Tuning a minibinder against a Flavobacterium lipoprotein

The starting design is a helical minibinder of 91 residues that lays its third and fourth helices against its target, a lipoprotein from Flavobacterium.

Target sequence: MKKTISIIATILILHSCSNDQEKIITGTLNPNFVSIINFQTASDIEIYKFIERIDSSAVKLNDTELKASSKFYHNLLKHKLIRFPSFNLKLKDNSEILIFIDKNHYRKIEKYDYSGSDTEYKVNIKLRYKEIEKDILLCDSILEMDIKKLK

Starting binder sequence: MDLRDLMEEAKREFLDEVRQNDYSPDEIMELAKERMEDLLDKVDTDDVGEVANFMFKAASQGIKEQFPDEYEDGGGRIDISIFIDFLDVIE

Co-folded model of the target and the binder:
């Protein structure tokens, strides 16, 4: 048990920068876990207000985790990923990673990415990704999806 | 019991309570703030952001589970509102 405590820590699991296998990963969709703030339906004003507020609080409190969260969201802005869909994969070792994905590729996943879906479906996804920044993983392509209906 | 164990227990207890009751979104938020304050009082933590991030995940999950249609329509505003409320508590 452990980690997945901080929004930033969700991606920590060290499958970072090593060799060819680190760019292809397989996991099970976890539709019940919220890893980060969902900006998809937020207005630009709401996003700006949030960014300004977390920046202010991180400095005022001199808090390590708020500073890391601020950096994470600024990196999403920098790479124009702030409004991208994302989803969680549970890996073989029970760790979880957060994957960002464009809307077109997300169409394959979205019908299973709702609360309680894992009581009806087990969705295994094999995908290729790029590490855009530390802890920011962007799906390049979905290589395989295995959807098993549960009874 | 270390901070991670306390946070995991708090999350489990919070989500169990939300699942067992017919709380409105506002009531879920008030419960989450109360549980965050209780957790901060139990532990002498120097890093309140870790607690806030953890409780944000719990509160957002609670609302998403109980009000999935509403969360699908306005999840961005809901999540932003949750975390801003938590920043208000820890400042």
């Amino acid at each position: 048990m452990k980690k997945t405590i901080s929004i930033i820590a969700t991606i920590l699991i060290l499958h970072s920068c090593s060799n060819d296998q680190e760019k292809i990963i397989t996991g099970t969709l976890n539709p019940n876990f919220v890893s980060i703030i969902n900006f998809q339906t937020a207005s630009d004003i709401e996003i700006y207000k949030f960014i300004e507020r977390i920046d202010s609080s991180a400095v005022k409190l001199n808090d390590t985790e708020l500073k890391a969260s601020s950096k994470f969201y600024h990196n999403l802005l920098k790479h124009k990923l702030i409004r991208f869909p994302s989803f969680n994969l549970k890996l073989k070792d029970n760790s979880e990673i957060l994957i960002f994905i464009d809307k077109n590729h997300y169409r394959k996943i979205e019908k299973y990415d709702y609360s309680g879906s894992d009581t009806e479906y087990k969705v295994n996804i094999k995908l290729r990704y790029k590490e855009i920044e530390k802890d920011i993983l962007l799906c390049d392509s979905i290589l395989e999806m295995d959807i098993k209906k549960l009874k | 019991m270390d901070l991670r164990d306390l946070m995991e227990e708090a999350k489990r207890e919070f989500l169990d309570e939300v699942r067992q009751n017919d709380y409105s979104p506002d009531e879920i938020m008030e419960l989450a703030k109360e549980r965050m304050e209780d957790l901060l009082d139990k532990v002498d933590t120097d890093d309140v952001g870790e607690v806030a991030n953890f409780m944000f995940k719990a509160a957002s999950q609670g609302i998403k589970e109980q009000f999935p249609d509403e969360y699908e329509d306005g999840g961005g505003r809901i999540d932003i509102s949750i975390f801003i409320d938590f920043l208000d508590v820890i400042e």

The binder's fourth helix runs along a hydrophobic patch formed by the target's Ile37, Phe39, Phe50, Ile54 and Leu66, bringing its acidic end up to target Arg53. The third helix lies beside the target's loop at Val34 to Ile37 and reaches across to target Asp63 and Glu65. All structures and outcomes here come from computation, and none was measured. Each mutant is compared with the reference, meaning the best design so far.

Q: Binder Ile84, in the fourth helix, only grazes target Arg53. True or false: I84T weakens predicted binding.

A: False. Binding is predicted to strengthen, and this mutant becomes the reference. Thr84 brushes target Phe50 and Arg53. Elsewhere, binder Gln61 meets target Asn32 and binder Lys64 gains a backbone hydrogen bond to target Ser115, while binder Arg77 stops packing against target Glu46. The smaller side chain may let the binder settle differently, though its own contacts explain little.

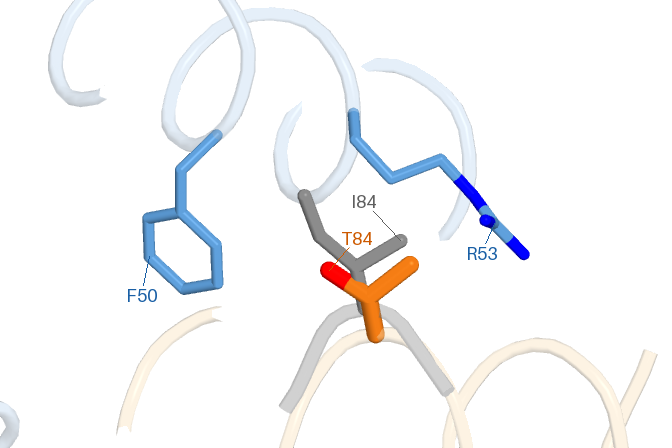
I84T beside target Phe50 and Arg53, with the old side chain in gray, the new one in orange and target residues in blue. These views use one predicted model apiece and draw its polar contacts as dashes; the text follows the consensus of the predictions, so the two can differ.

Q: In the binder's third helix, Lys57 rests against target Ser35, and Lys64 hydrogen bonds with target Pro31 and Ser115. How do K57A and K64R together affect recognition?

A: Predicted recognition suffers badly, and the reference stays. The mutant cannot be placed reliably on the target. Alanine may remove support that the long lysine gave the target loop, but this pair alone cannot separate the two mutations.

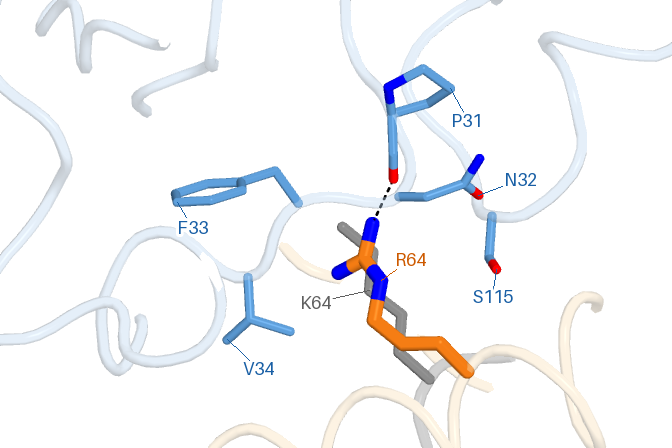
K64R with target Pro31 to Val34 and Ser115.

Q: In the binder's fourth helix, Glu72 skims target Thr41 and Arg77 forms a salt bridge with target Glu46. Does combining E72Q and R77M raise, lower or preserve binding?

A: It lowers computed binding sharply, so neither is kept. No dependable bound arrangement emerges. Methionine cannot form the salt bridge, which is a plausible cause, although the charge removed at position 72 could also matter.

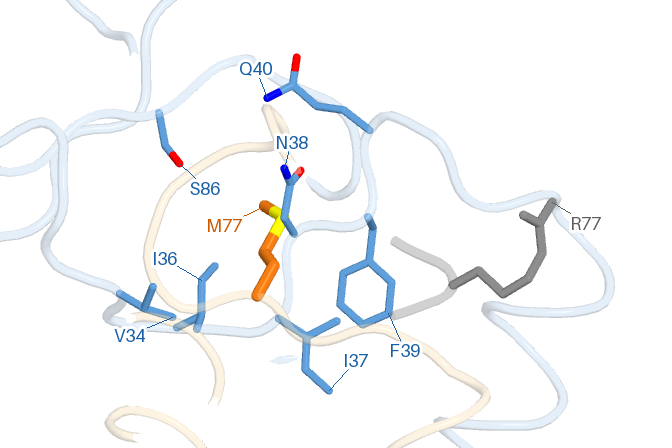
R77M laid onto the reference pose, with target Val34, Ile36 to Gln40 and Ser86.

Q: Binder Leu87 nestles among target Arg53, Ser57 and Leu66, while binder Lys64 bonds with target Pro31 and Ser115. Which direction does binding move with K64R plus L87P?

A: Steeply downward in the prediction, and the pair is dropped. The binder's position becomes uncertain. Proline is the natural suspect, since it lacks the backbone amide hydrogen a helix relies on and cannot reach as far as leucine, but it is not tested alone.

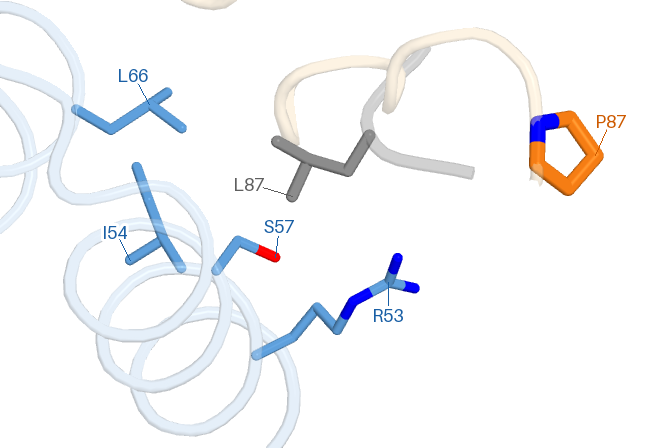
L87P laid onto the reference pose, with target Arg53, Ile54, Ser57 and Leu66.

Q: The binder's last residue, Glu91, forms a salt bridge with target Arg53, hydrogen bonds to Ser57 and leans on Lys60 and Leu61. Does E91Q improve on the reference?

A: No, predicted binding declines greatly, and glutamate stays. Gln91 keeps only the Ser57 hydrogen bond, and binder Phe56, Gln61 and Lys64 lose contacts with target Val34, Asn32 and Ser115, respectively. Glutamine is nearly the same size as glutamate, so the negative charge is probably what suits this basic corner of the target.

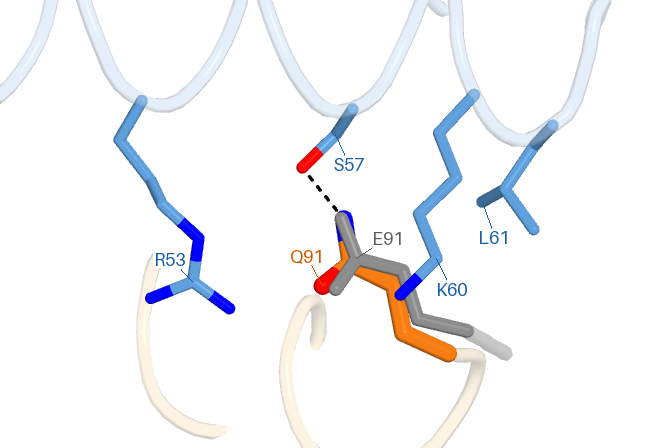
E91Q with target Arg53, Ser57, Lys60 and Leu61.

Q: Binder Phe83 sits among target Ile37, Phe50, Ile54 and Leu66, and binder Glu91 pairs with target Arg53. Is the mutant with F83I and E91W a weaker or stronger partner?

A: Much weaker, the modelling suggests, and it is set aside. There is no trustworthy placement to inspect. Isoleucine may underfill the space the aromatic ring occupied, and tryptophan, like glutamine before it, removes the side chain's charge at position 91.

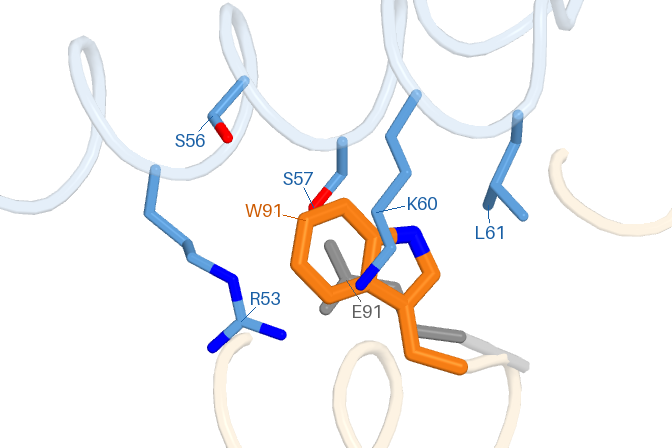
E91W laid onto the reference pose, with target Arg53, Ser56, Ser57, Lys60 and Leu61.

Q: Binder Lys64 bonds with target Pro31 and Ser115, and the backbone of binder Gly75, early in the fourth helix, bonds to target Thr41. True or false: K64R with G75A makes a weaker binder.

A: False. It is predicted to be stronger, and both mutations join I84T in the reference. Arg64 trades the lysine's hydrogen bonds for contact with target Val34, which binder Lys57 now also touches. Ala75 keeps the Thr41 bond and adds packing against target Asn38, while binder Gln61 loses its packing with target Asn32. Alanine may fill a small gap and steady the helix, though neither mutation can take sole credit. Arg64 is evidently acceptable here, which casts suspicion on its earlier partners.

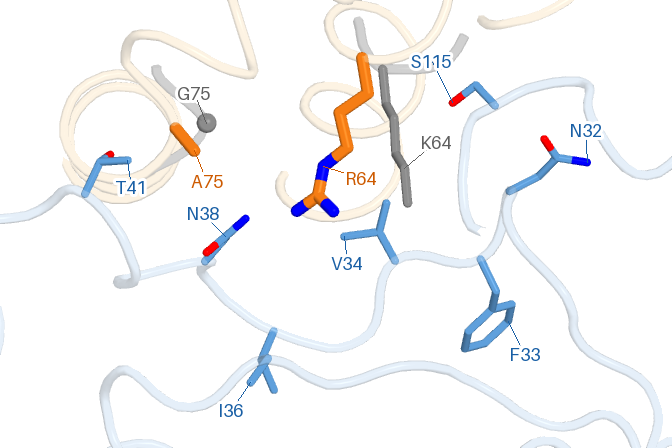
K64R and G75A with target Asn32 to Val34, Ile36, Asn38, Thr41 and Ser115.

Q: Binder Gly49, early in the third helix, makes a backbone hydrogen bond to target Asp63, and binder Ile90 lies against target Leu61. What do G49S and I90T do to recognition?

A: Modelled recognition becomes far poorer, and neither is adopted. No convincing complex forms in the prediction. Serine might crowd the close approach to Asp63, or polar threonine might be a poor neighbour for Leu61.

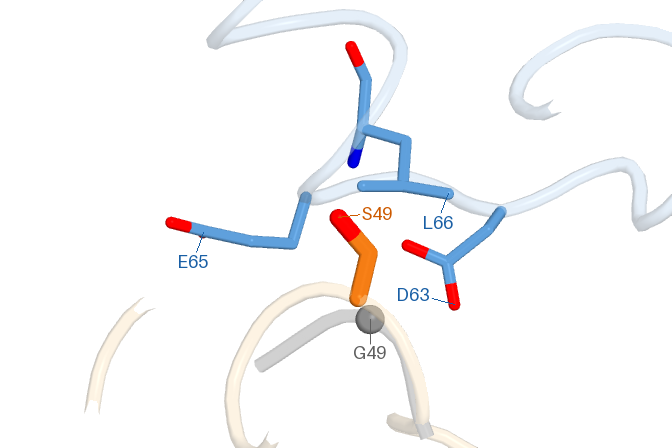
G49S laid onto the reference pose, with target Asp63, Glu65 and Leu66.

Q: Binder Gly74 lightly touches target Thr41, while binder Gly76 bonds through its backbone to Thr41 and to the backbone of target Asn38. Do G74N and G76S raise, lower or preserve binding?

A: They roughly preserve predicted binding, so the reference is unchanged. Asn74 finds no lasting partner. Ser76 hydrogen bonds with target Asn38, Gln40, Thr41 and Ala42 and sits against Phe39. Binder Arg64 leaves target Val34 to bond with Pro31 and Ser115, and binder Leu87 gains a backbone bond to target Arg53. However, binder Ala75 and Ile80 lose contacts with target Thr41 and Glu46, respectively, so gains and losses may cancel.

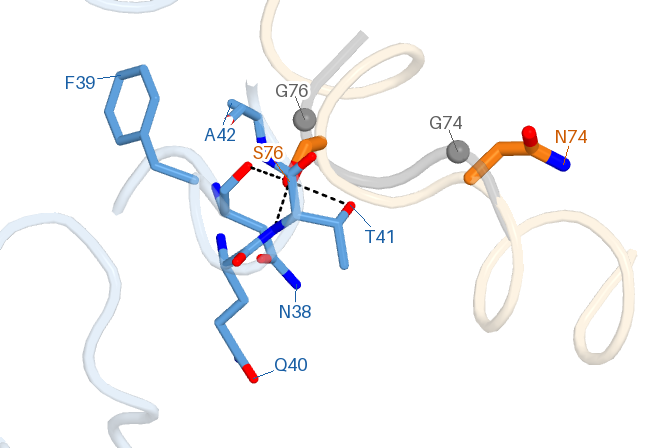
G76S and G74N with target Asn38 to Ala42.

Q: Binder Arg35, in the second helix, has no consistent contact with the target, and binder Ser60, in the third, rests on target Val34. Which way does binding move with R35S and S60V?

A: Far downward, as computed, and both are discarded. The binder shifts on the target. Ser35 remains unengaged and Val60 only grazes Val34, while binder Asn53 loses its hydrogen bond to target Glu65 and binder Phe83 parts from target Ile54. Branched valine may fit badly where serine sat, though an indirect effect of R35S is possible.

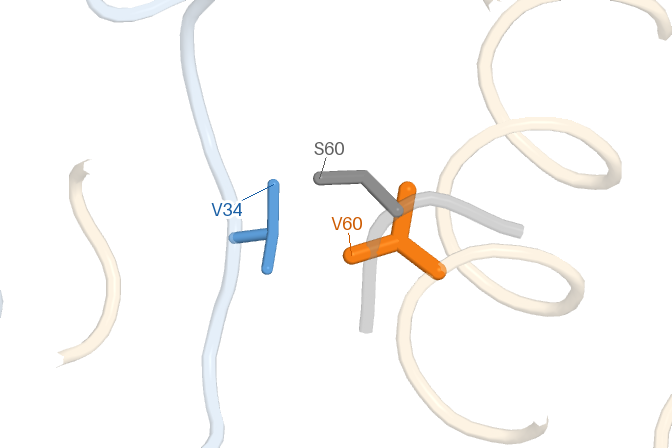
S60V with target Val34.

Q: Binder Lys57 now lies across target Val34 and Ser35. Compared with the reference, does K57A alone improve binding?

A: No, expected binding falls heavily, and lysine is retained. The mutant has no well-defined position on the target. With the mutation isolated, it seems likely that lysine's long side chain supports this loop in a way a methyl group cannot.

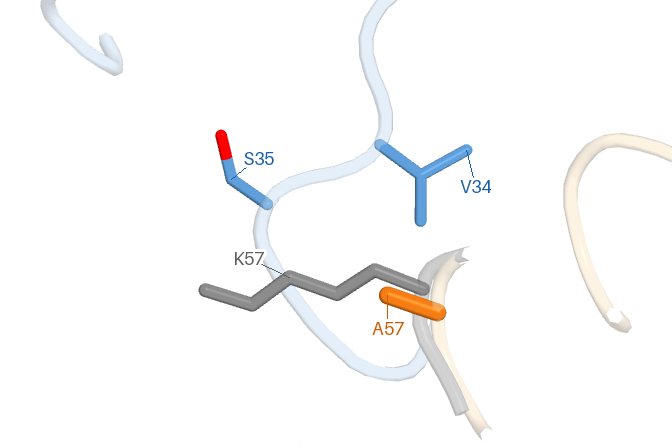
K57A laid onto the reference pose, with target Val34 and Ser35.

Q: Binder Glu50, in the third helix, presses against target Glu65. Is the E50A mutant a weaker or stronger partner?

A: Far weaker, by prediction, so Glu50 stays. The bound arrangement is again uncertain. Removing one of two neighbouring negative charges might have seemed helpful, and the contacts do not really explain the size of the loss.

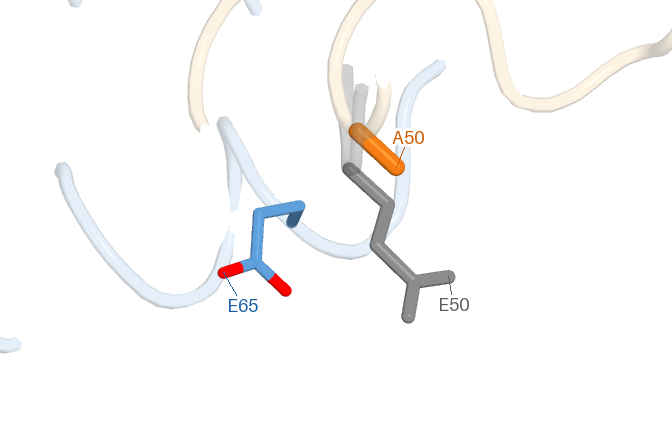
E50A with target Glu65.

Q: Binder Glu50 touches target Glu65, and binder Lys57 touches target Val34 and Ser35. True or false: combining E50A and K57A weakens binding.

A: True. Predicted binding is much weaker, and the reference holds. As with each single mutation, the binder cannot be placed with confidence. Removing an acid and a base together preserves net charge, so the trouble probably lies in losing the side chains themselves.

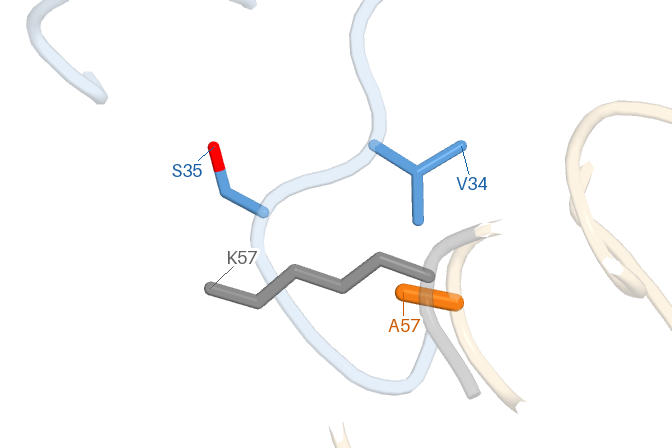
K57A from the double mutant laid onto the reference pose, with target Val34 and Ser35.

Q: Binder Asp73, in the fourth helix, makes only glancing contact with target Thr41. What effect does D73E have on recognition?

A: Computed recognition looks essentially the same, and the mutation is not carried forward. Glu73 also just brushes Thr41. This peripheral position presumably has room for a longer side chain of the same charge.

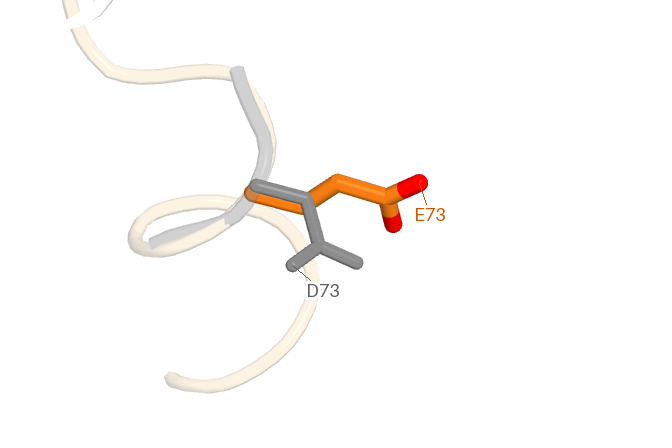
D73E, with no target residue close enough to be drawn.

Q: Binder Asp79 sits against target Ile37 and hydrogen bonds to the backbone of target Asn38. Does D79E raise, lower or preserve binding?

A: It lowers predicted binding by a wide margin, and aspartate remains. Glu79 keeps both interactions and adds packing against Asn38, while binder Arg64 loses touch with target Val34. These small changes hardly account for the drop. Perhaps the longer side chain must strain to make the same bond.

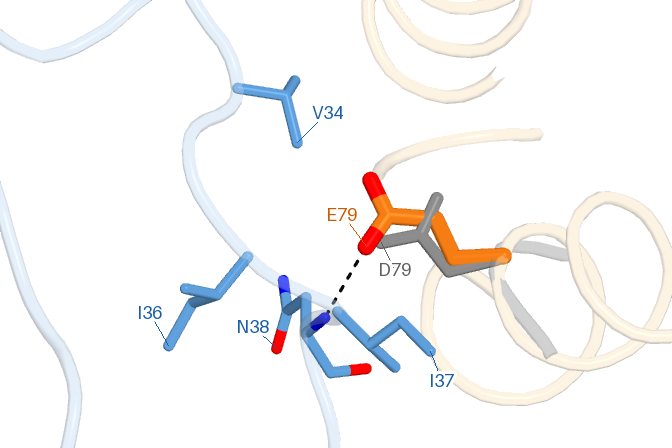
D79E with target Val34, Ile36, Ile37 and Asn38.

Q: Binder Gly76 uses its backbone to hydrogen bond with target Asn38 and Thr41. Which direction does binding move with G76Q?

A: Downward in the model, so glycine is kept. Gln76 retains the Asn38 backbone bond, hydrogen bonds to Thr41 and lies against target Thr41 and Ala42. Binder Arg64 swaps target Val34 for a bond to Pro31 and a salt bridge with Asp113, and binder Ala75 and Ile80 lose the same contacts as in the Ser76 mutant. Since that mutant held level, glutamine's extra bulk may be the difference.

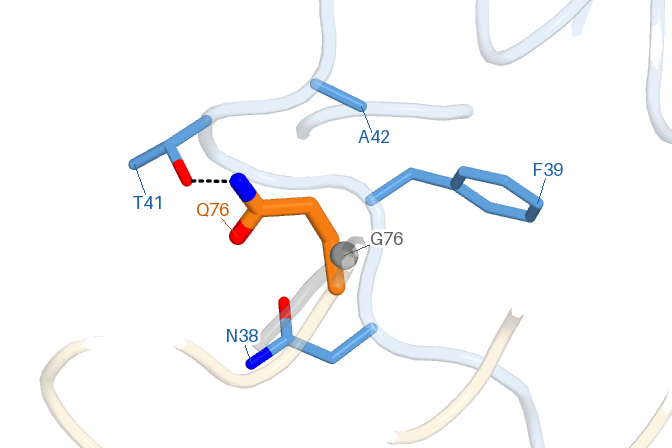
G76Q with target Asn38, Phe39, Thr41 and Ala42.

Q: Binder Val48 just reaches target Asp63, while binder Glu91 engages target Arg53, Ser57, Lys60 and Leu61. Does the mutant with V48K and E91Q bind better than the reference?

A: No, predicted binding declines severely, and it is not kept. No reliable complex is found. E91Q was already very costly alone, so losing its charge may be explanation enough, and the part played by V48K is unknown.

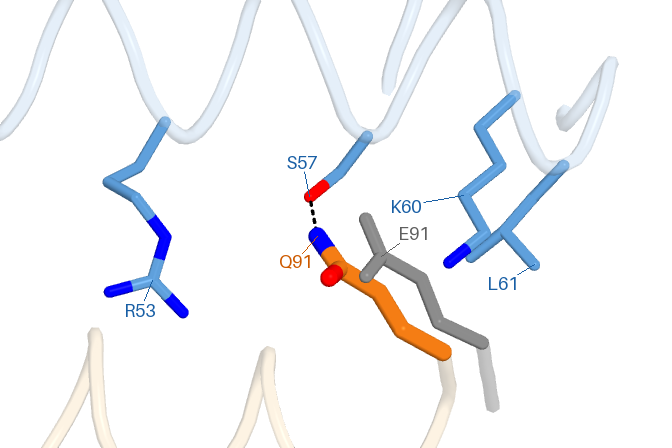
E91Q laid onto the reference pose, with target Arg53, Ser57, Lys60 and Leu61.

The best design overall carries K64R, G75A and I84T. It is predicted to bind far better than the starting design, and its interface is modelled with confidence.

Final binder sequence: MDLRDLMEEAKREFLDEVRQNDYSPDEIMELAKERMEDLLDKVDTDDVGEVANFMFKAASQGIREQFPDEYEDGAGRIDISIFTDFLDVIE

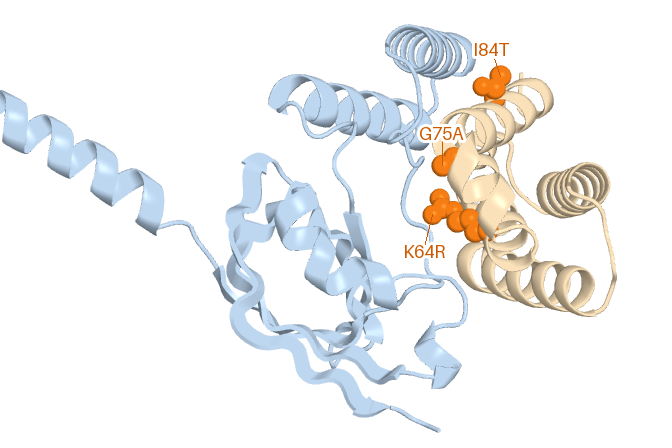
The final complex, with the target in pale blue, the binder in pale orange and the side chains changed by K64R, G75A and I84T as orange spheres.

What does this target want from a binder? The predictions favor a hydrophobic stripe on the fourth helix, where Ile80, Phe83, Leu87 and Ile90 cover target Ile37, Phe39, Phe50, Ile54, Leu61 and Leu66, with threonine preferred to isoleucine alongside at position 84. Binder Asp88 and Glu91 pair with target Arg53, and the evidence for needing an acid is clearest at 91.

Along the target loop from Val34 to Ala42, the predictions favor small residues at binder positions 75 and 76, the short aspartate at 79 and the long lysine at 57. Binder Phe56, Ser60 and Arg64 complete that surface, while Gly49, Glu50 and Asn53 meet target Asp63 and Glu65.

The single mutations argue against trimming binder Glu50 or Lys57 to alanine, neutralizing Glu91, lengthening Asp79 or putting glutamine at 76. Less directly, the paired mutations caution against proline in the fourth helix, shrinking the stripe's hydrophobic residues, removing Arg77 and enlarging Gly49 or Ser60.